User: The target is a bacterial DUF2007 domain-containing protein, possibly just one domain of it, and the binder is an antibody Fv.

Target: MQTYMAHDSIITIRTFNNLAEASIIQNKLANEGIESFIENENVMGLNPSGGVELKVLAQDERSARLIVEE

Starting antibody: VH: QVQLVQSGAEVKKPGASVKVSCKASGYTFTDYYMNWVRQAPGQGLEWMGEINIKKDIIYYDEKFQGRVTMTRDTSISTAYMELSRLRSDDTAVYYCARSGETPEDGMAYWGQGTTVTVSS VL: DIQMTQSPSFLSASVGDRVTITCRASQSILKGVAWYQQKPEKAPKRLIYKASNLASGVPSRFSGSGSGTEFTLTISSLQPEDFATYYCQQKFVALLTFGQGTKLEIK

Folding the sequences together gives this model.
Amino acid sequence: MQTYMAHDSIITIRTFNNLAEASIIQNKLANEGIESFIENENVMGLNPSGGVELKVLAQDERSARLIVEE
Amino acid sequence: QVQLVQSGAEVKKPGASVKVSCKASGYTFTDYYMNWVRQAPGQGLEWMGEINIKKDIIYYDEKFQGRVTMTRDTSISTAYMELSRLRSDDTAVYYCARSGETPEDGMAYWGQGTTVTVSS
Amino acid sequence: DIQMTQSPSFLSASVGDRVTITCRASQSILKGVAWYQQKPEKAPKRLIYKASNLASGVPSRFSGSGSGTEFTLTISSLQPEDFATYYCQQKFVALLTFGQGTKLEIK
């Protein structure tokens, strides 16, 4: 495994309208051994286009995207 | 139209370094990944590394063990690959190749190739 | 590293034939494979991505299939311009690997 960077080497792989949807996919990734991080965007009212971001380490981007599409 | 134009052919002696450029046009340079792939005469394709242009995150194939450096200059939409301590078996055509919409989509566009010849 | 092994290494066929090239991954890569065509003295061209998606501008006689560890590229009716070398590549992990190539000769 190549270690590139510190903690800021994460990539957003998907966005969701709510936390529940993001958590389901996060669990799917965890079952495959991929660590992921959920970040909420705090905006006035609901922002359906960018409310909840799911992020992974850059090293896991490709495998995570392929797993999510299954 | 997406276009990748590489620098011209190079002839080098063993122990020297070579830096190949790849100028991109026809798309937003920072939205994609750039790969470097080489091919020795009569041989198959060999992946050397990949750079995330936006985040400057780089992965190298271990085979090149500290001899390869990939960089980019976003102000002129240009990626670079430098290979140091050249050996005769580094004689190859070197390609830059842009990712598809996401990196798992393969290498959607390729440069014309740069021939590097290493001989005494 | 994930090893990609192609077969056959060489293939000779006639115009109109159906040809199949296979690629095996040393571990499951889901659908994380791309296929490339390379003609002599030219850069490679992407044919297929994510196992079965046809790249833009590629003739429909080309198709890809497979998931997990076994993948195929098929040309349904071989044309004279299909003389080339074909490569698979895994796109599942950050350290990318190519198969060794399959050279297709047209009679």
């Amino acid at each position: 495994m190549q270690t590139y960077m510190a903690h800021d080497s994460i990539i957003t792989i998907r966005t969701f309208n709510n936390l529940a949807e993001a958590s389901i996919i996060q669990n799917k990734l965890a079952n495959e051994g991929i660590e992921s991080f959920i970040e909420n965007e705090n905006v006035m009212g609901l922002n359906p286009s960018g409310g909840v971001e799911l992020k992974v380490l850059a090293q896991d981007e490709r495998s995570a995207r392929l797993i999510v599409e299954e | 139209q997406v276009q990748l134009v590489q620098s011209g052919a190079e002839v080098k002696k063993p122990g020297a370094s070579v830096k190949v450029s790849c100028k991109a046009s026809g798309y937003t340079f920072t939205d994609y990944y750039m790969n470097w792939v080489r091919q020795a005469p009569g041989q198959g394709l060999e992946w050397m590394g990949e750079i995330n242009i936006k985040k400057d995150i780089i992965y190298y194939d271990e085979k090149f063990q500290g001899r390869v450096t990939m960089t980019r200059d976003t102000s002129i939409s240009t990626a670079y690959m430098e290979l140091s301590r050249l050996r005769s078996d580094d004689t190859a055509v070197y390609y830059c190749a842009r990712s598809g919409e996401t990196p798992e989509d393969g290498m959607a566009y390729w440069g014309q190739g740069t021939t590097v010849t290493v001989s005494s | 590293d994930i090893q990609m092994t192609q077969s056959p290494s060489f293939l000779s066929a006639s115009v109109g034939d159906r040809v199949t090239i296979t690629c095996r991954a040393s571990q499951s890569i889901l659908k994380g494979v791309a296929w490339y065509q390379q003609k002599p003295e030219k850069a490679p061209k992407r044919l297929i991505y994510k196992a079965s998606n046809l790249a833009s501008g590629v003739p429909s006689r080309f198709s890809g299939s497979g998931s997990g560890t076994e993948f195929t590229l098929t040309i349904s009716s071989l044309q004279p311009e299909d003389f080339a070398t074909y490569y698979c590549q895994q796109k599942f992990v950050a350290l990318l690997t190519f198969g060794q190539g399959t050279k297709l000769e047209i009679k």

Where is the site?

Expert: It is mostly helical, centred on the target's Ala58 to Glu69, with Glu70, Glu32 and the N-terminal region nearby. Every structure and binding outcome here is computed, and none is measured. Numbering is sequential along each chain. Antibody residues are labelled heavy-chain or light-chain, and unlabelled ones are the target's.

User: What does heavy-chain Tyr33→Trp do?

Expert: The tyrosine hydrogen-bonds to Glu61. The predicted effect is negative, so the starting antibody remains the current lead. This candidate cannot be placed reliably, but tryptophan's greater bulk and missing hydroxyl may spoil that bond.

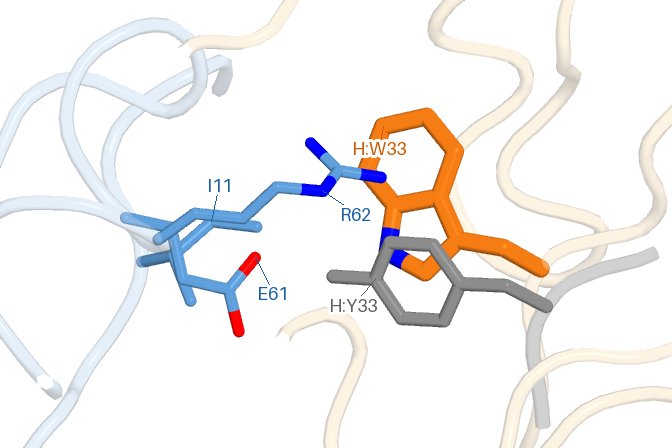
Heavy-chain Tyr33→Trp, with the old side chain gray, the new one orange, and the target's Ile11, Glu61 and Arg62 blue. These views use one predicted model apiece and draw its polar contacts as dashes; the text goes by what most predictions agree on, which may be fewer bonds.

User: How about heavy-chain Asn52→Gln with light-chain Leu30→Phe?

Expert: The asparagine grazes Ile11, while the leucine rests against Leu66, Ile67 and Glu70. The pair has a positive predicted effect and becomes the current lead. Glutamine brushes Glu61, and phenylalanine meets Glu32, Ile67 and Glu70. Elsewhere, heavy-chain Pro103 gains a backbone hydrogen bond to Arg62, and packing grows at Glu61 and Ile67 but recedes at Ile11 and Arg65. The ring may fill its patch better, though neither swap can be credited alone.

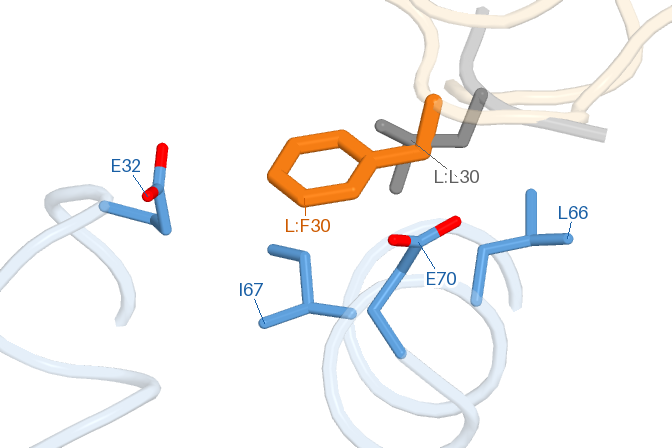
Light-chain Leu30→Phe beside Glu32, Leu66, Ile67 and Glu70.

User: And heavy-chain Lys55→Leu with light-chain Lys31→Arg?

Expert: The heavy-chain lysine skims Ile10 and Ile11, and the light-chain one skims Leu66 and Glu70. The prediction is strongly negative. No dependable pose emerges, and such faint contacts don't explain the drop.

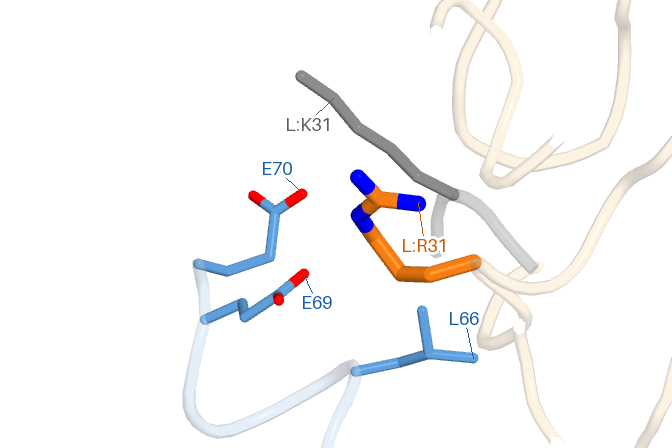
Light-chain Lys31→Arg, overlaid on the earlier pose near Leu66, Glu69 and Glu70.

User: What happens with heavy-chain Tyr33→Lys?

Expert: In the current lead, tyrosine both hydrogen-bonds to Glu61 and lies against it. The predicted effect is strongly negative, leaving the binding geometry uncertain. Lysine could in principle pair with glutamate, but charge apparently cannot replace the ring and hydroxyl.

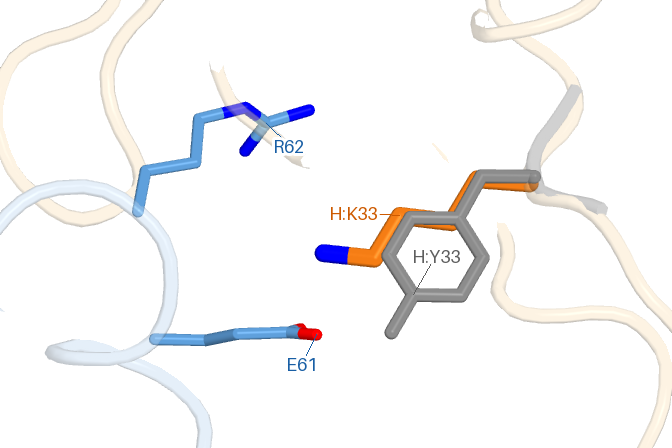
Heavy-chain Tyr33→Lys, overlaid on the earlier pose near Glu61 and Arg62.

User: What about heavy-chain Ile58→Thr with heavy-chain Glu104→Asp?

Expert: The isoleucine just reaches Met5. The glutamate lies against Arg62, Arg65 and Leu66, close to the like-charged Glu69. This candidate comes out negative in the prediction. Threonine has no lasting contact, while aspartate keeps the same neighbours. Light-chain Lys50 loses its packing with Leu66, as does light-chain Ala94 with Gln59, which may account for the decline.

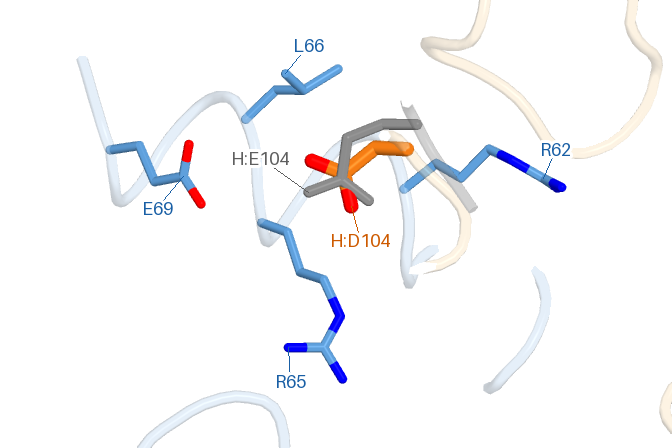
Heavy-chain Glu104→Asp beside Arg62, Arg65, Leu66 and Glu69.

User: And light-chain Phe92→Leu?

Expert: Phenylalanine covers Ser63, Leu66 and Ile67, and its backbone hydrogen-bonds to that of Ser63. A large negative effect is predicted, with no trustworthy placement. Leucine is also hydrophobic, so this helix face probably needs the breadth of an aromatic ring.

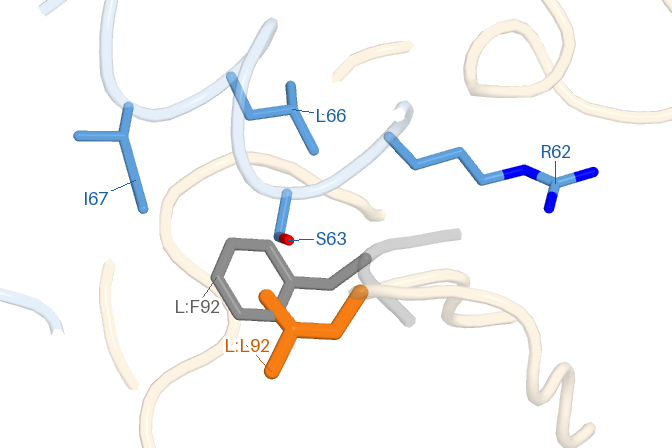
Light-chain Phe92→Leu, overlaid on the earlier pose near Ser63, Leu66 and Ile67.

User: How does light-chain Val93→Gly fare?

Expert: Valine only grazes Arg62. The predicted effect is positive, and the swap joins the current lead. The backbones of the glycine and light-chain Ala94 now hydrogen-bond to Arg62, while heavy-chain Pro103 gives up its bond. Glycine's flexibility plausibly lets the loop turn toward the arginine.

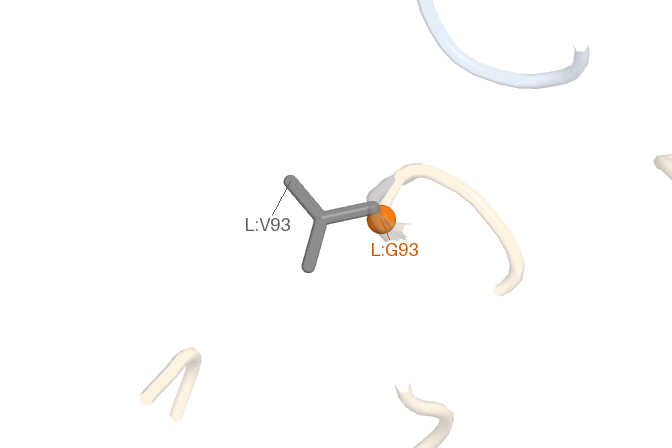
Light-chain Val93→Gly, with no target residue close enough to be drawn.

User: What about heavy-chain Ile58→Arg with light-chain Phe30→Ile?

Expert: That isoleucine has no consistent partner, whereas the phenylalanine touches Glu32, Ile67 and Glu70. Together the swaps are strongly negative in the prediction, and the pose is unresolved. Losing the ring may cost packing, but the added arginine could also be responsible.

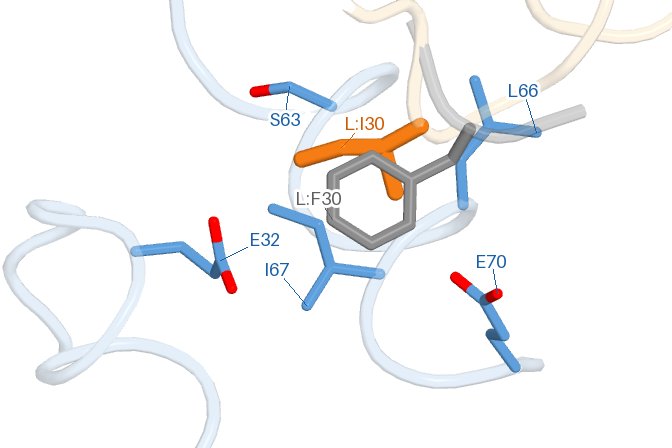
Light-chain Phe30→Ile, overlaid on the earlier pose near Glu32, Ile67 and Glu70.

User: And light-chain Lys91→Leu?

Expert: The lysine sits near Arg62, which carries the same charge. Here the prediction is positive, making this candidate the current lead. Leucine makes only glancing contact with Arg62 and Leu66, so the gain likely comes from relieving repulsion.

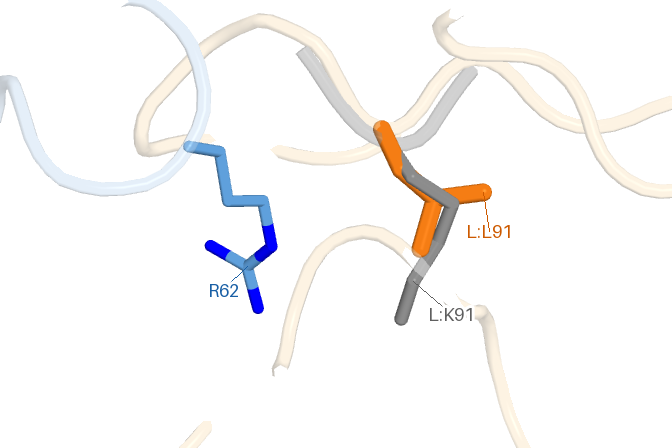
Light-chain Lys91→Leu beside Arg62.

User: What do heavy-chain Asp56→Gly and light-chain Leu95→Val do together?

Expert: The aspartate makes no regular contact, and the leucine leans on Met1. The predicted effect is neutral, so the current lead stands. Glycine also finds no partner, and valine leaves Met1 to brush Arg62, suggesting that the Met1 contact matters little.

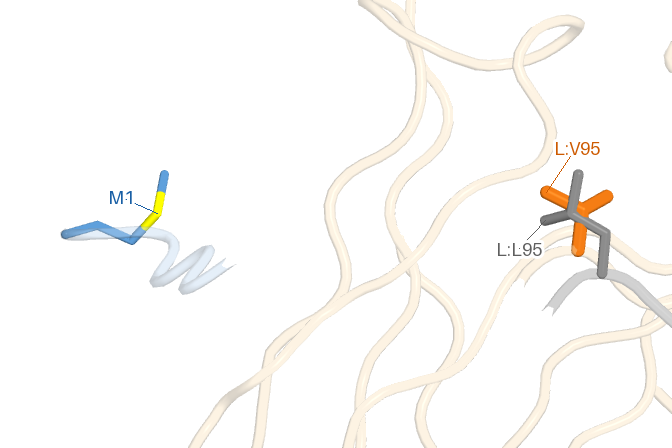
Light-chain Leu95→Val beside Met1.

User: What about heavy-chain Glu104→Asp alone?

Expert: Glutamate still lies along Arg62, Arg65 and Leu66, near Glu69. The prediction is essentially unchanged, and the swap is not kept. Aspartate preserves both the packing and the like-charge pairing, while heavy-chain Thr102 picks up Arg65. This hints that heavy-chain Ile58→Thr contributes to the earlier pair's decline, although the surrounding design differs.

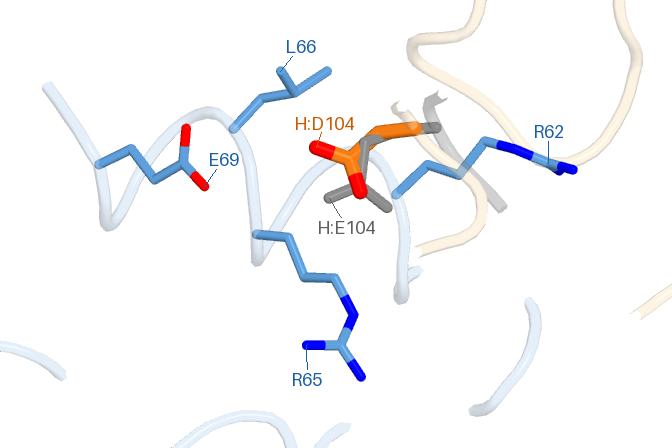
Heavy-chain Glu104→Asp among Arg62, Arg65, Leu66 and Glu69.

User: And light-chain Ala94→Tyr?

Expert: Alanine sits against Gln59. With a neutral predicted effect, the current lead holds. Tyrosine touches the same residue, so its extra bulk seems to go unused.

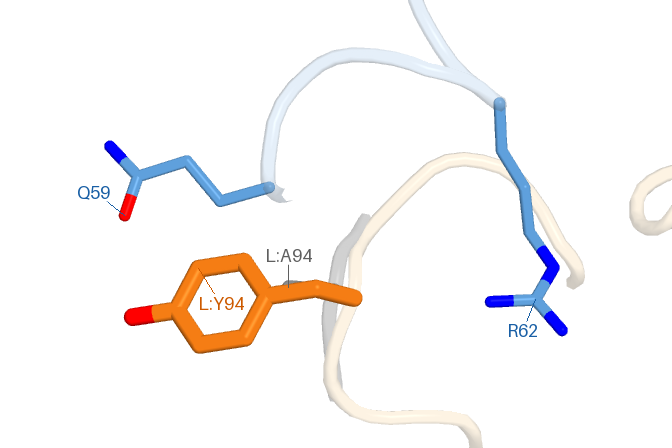
Light-chain Ala94→Tyr beside Gln59 and Arg62.

User: How about heavy-chain Glu104→Asp with light-chain Ala94→Pro?

Expert: The glutamate contacts Arg62, Arg65 and Leu66, and the alanine contacts Gln59. The pair is predicted to be neutral and is set aside. Both replacements keep those partners. Heavy-chain Thr102 gains packing with Arg65 while light-chain Lys50 loses it with Leu66, perhaps an even trade.

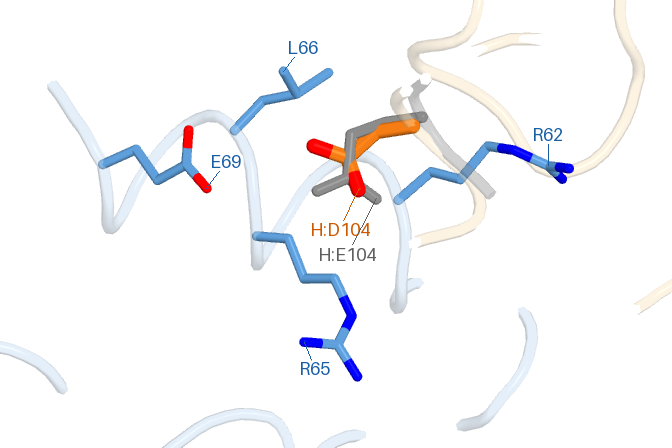
Heavy-chain Glu104→Asp near Arg62, Arg65, Leu66 and Glu69.

User: What does heavy-chain Gln52→Lys do?

Expert: Glutamine lightly touches Ile11, Ala58 and Glu61. Predicted binding stays about level, so glutamine remains. Lysine forms a salt bridge with Glu61 and a hydrogen bond to the Ala58 backbone. The cost of stripping water from the charges may offset these bonds.

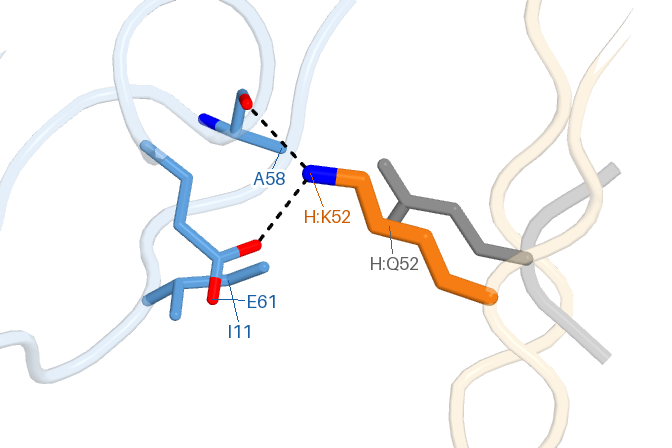
Heavy-chain Gln52→Lys beside Ile11, Ala58 and Glu61.

User: And heavy-chain Lys55→Met?

Expert: In the current lead, this lysine hydrogen-bonds to the Ile10 backbone. The predicted effect is neutral, and lysine stays. Methionine makes no sustained contact, so that bond appears dispensable.

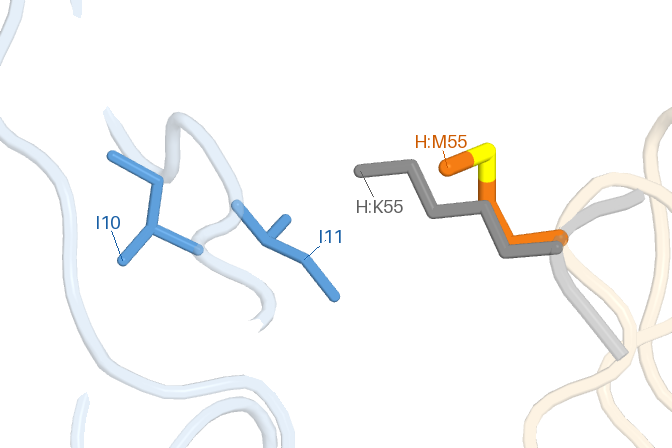
Heavy-chain Lys55→Met beside Ile10 and Ile11.

User: What about light-chain Leu96→Ile?

Expert: Leucine rests on Arg62. The prediction hardly moves, leaving the current lead in place. Isoleucine keeps that contact, and light-chain Leu91 gains a backbone hydrogen bond to Arg62. Either isomer seems to fit.

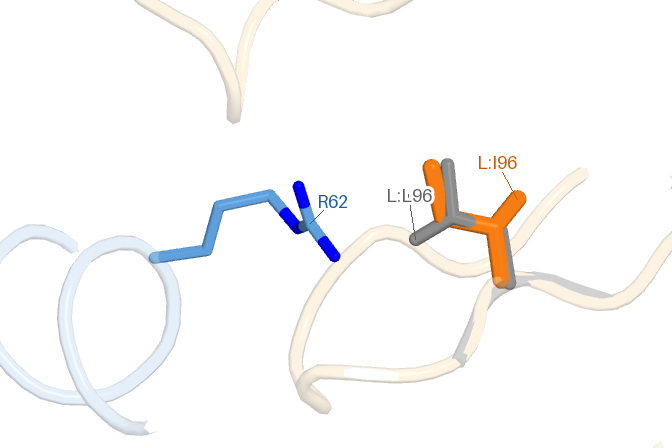
Light-chain Leu96→Ile beside Arg62.

User: And heavy-chain Gln52→Arg with light-chain Phe92→Trp?

Expert: The glutamine skims Ile11, Ala58 and Glu61, while the phenylalanine covers Ser63, Leu66 and Ile67. Their combined predicted effect is neutral, and neither swap is kept. Tryptophan retains those contacts and the backbone bond to Ser63, and heavy-chain Thr102 reaches Arg65. Arginine lies against Ala58, bonds to its backbone and forms a salt bridge with Glu61, but repulsion from nearby Arg62 may cancel the benefit.

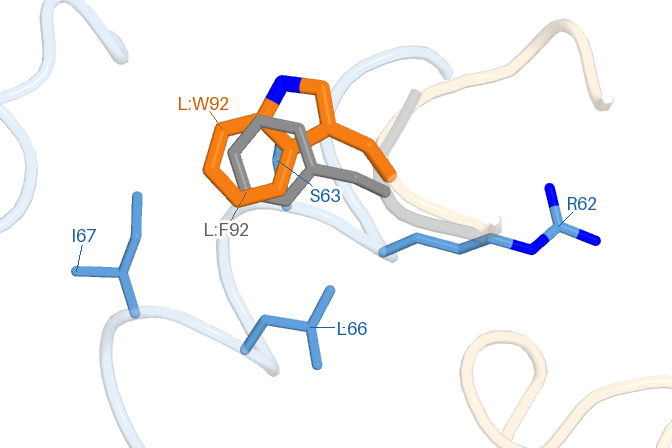
Light-chain Phe92→Trp beside Arg62, Ser63, Leu66 and Ile67.

User: Which candidate is best overall?

Expert: It carries heavy-chain Asn52→Gln and the light-chain swaps Leu30→Phe, Val93→Gly and Lys91→Leu. Relative to the start, the predicted effect is strongly positive, and the interface is modelled with confidence.

Final antibody: VH: QVQLVQSGAEVKKPGASVKVSCKASGYTFTDYYMNWVRQAPGQGLEWMGEIQIKKDIIYYDEKFQGRVTMTRDTSISTAYMELSRLRSDDTAVYYCARSGETPEDGMAYWGQGTTVTVSS VL: DIQMTQSPSFLSASVGDRVTITCRASQSIFKGVAWYQQKPEKAPKRLIYKASNLASGVPSRFSGSGSGTEFTLTISSLQPEDFATYYCQQLFGALLTFGQGTKLEIK

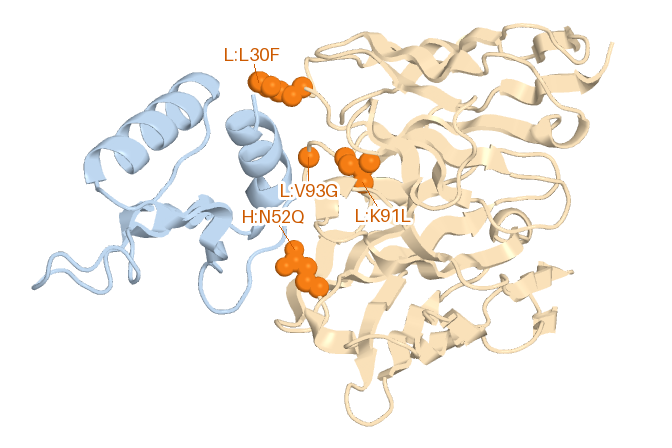
The whole final complex, with the target pale blue, the binder pale orange, and side chains that differ from the start as orange spheres.

User: What does this target want from a binder?

Expert: The predictions favor aromatic rings along the target's helix: tyrosine at heavy-chain 33 for Glu61, and phenylalanine or possibly tryptophan at light-chain 92 over Ser63, Leu66 and Ile67. Phenylalanine at light-chain 30 also looks useful, though it is never changed alone.

Around Arg62, they favor an uncharged leucine at light-chain 91 and a flexible glycine at light-chain 93. The best candidate also keeps salt bridges from heavy-chain Glu50 to Arg62 and from light-chain Lys50 to Glu69, plus a hydrogen bond from heavy-chain Tyr59 to the Gln59 backbone, although no swap tests these.

The predictions argue against tryptophan or lysine at heavy-chain 33, leucine at light-chain 92, and a positive charge at light-chain 91. Extra bulk at light-chain 94 or a new salt bridge from heavy-chain 52 brings no predicted gain.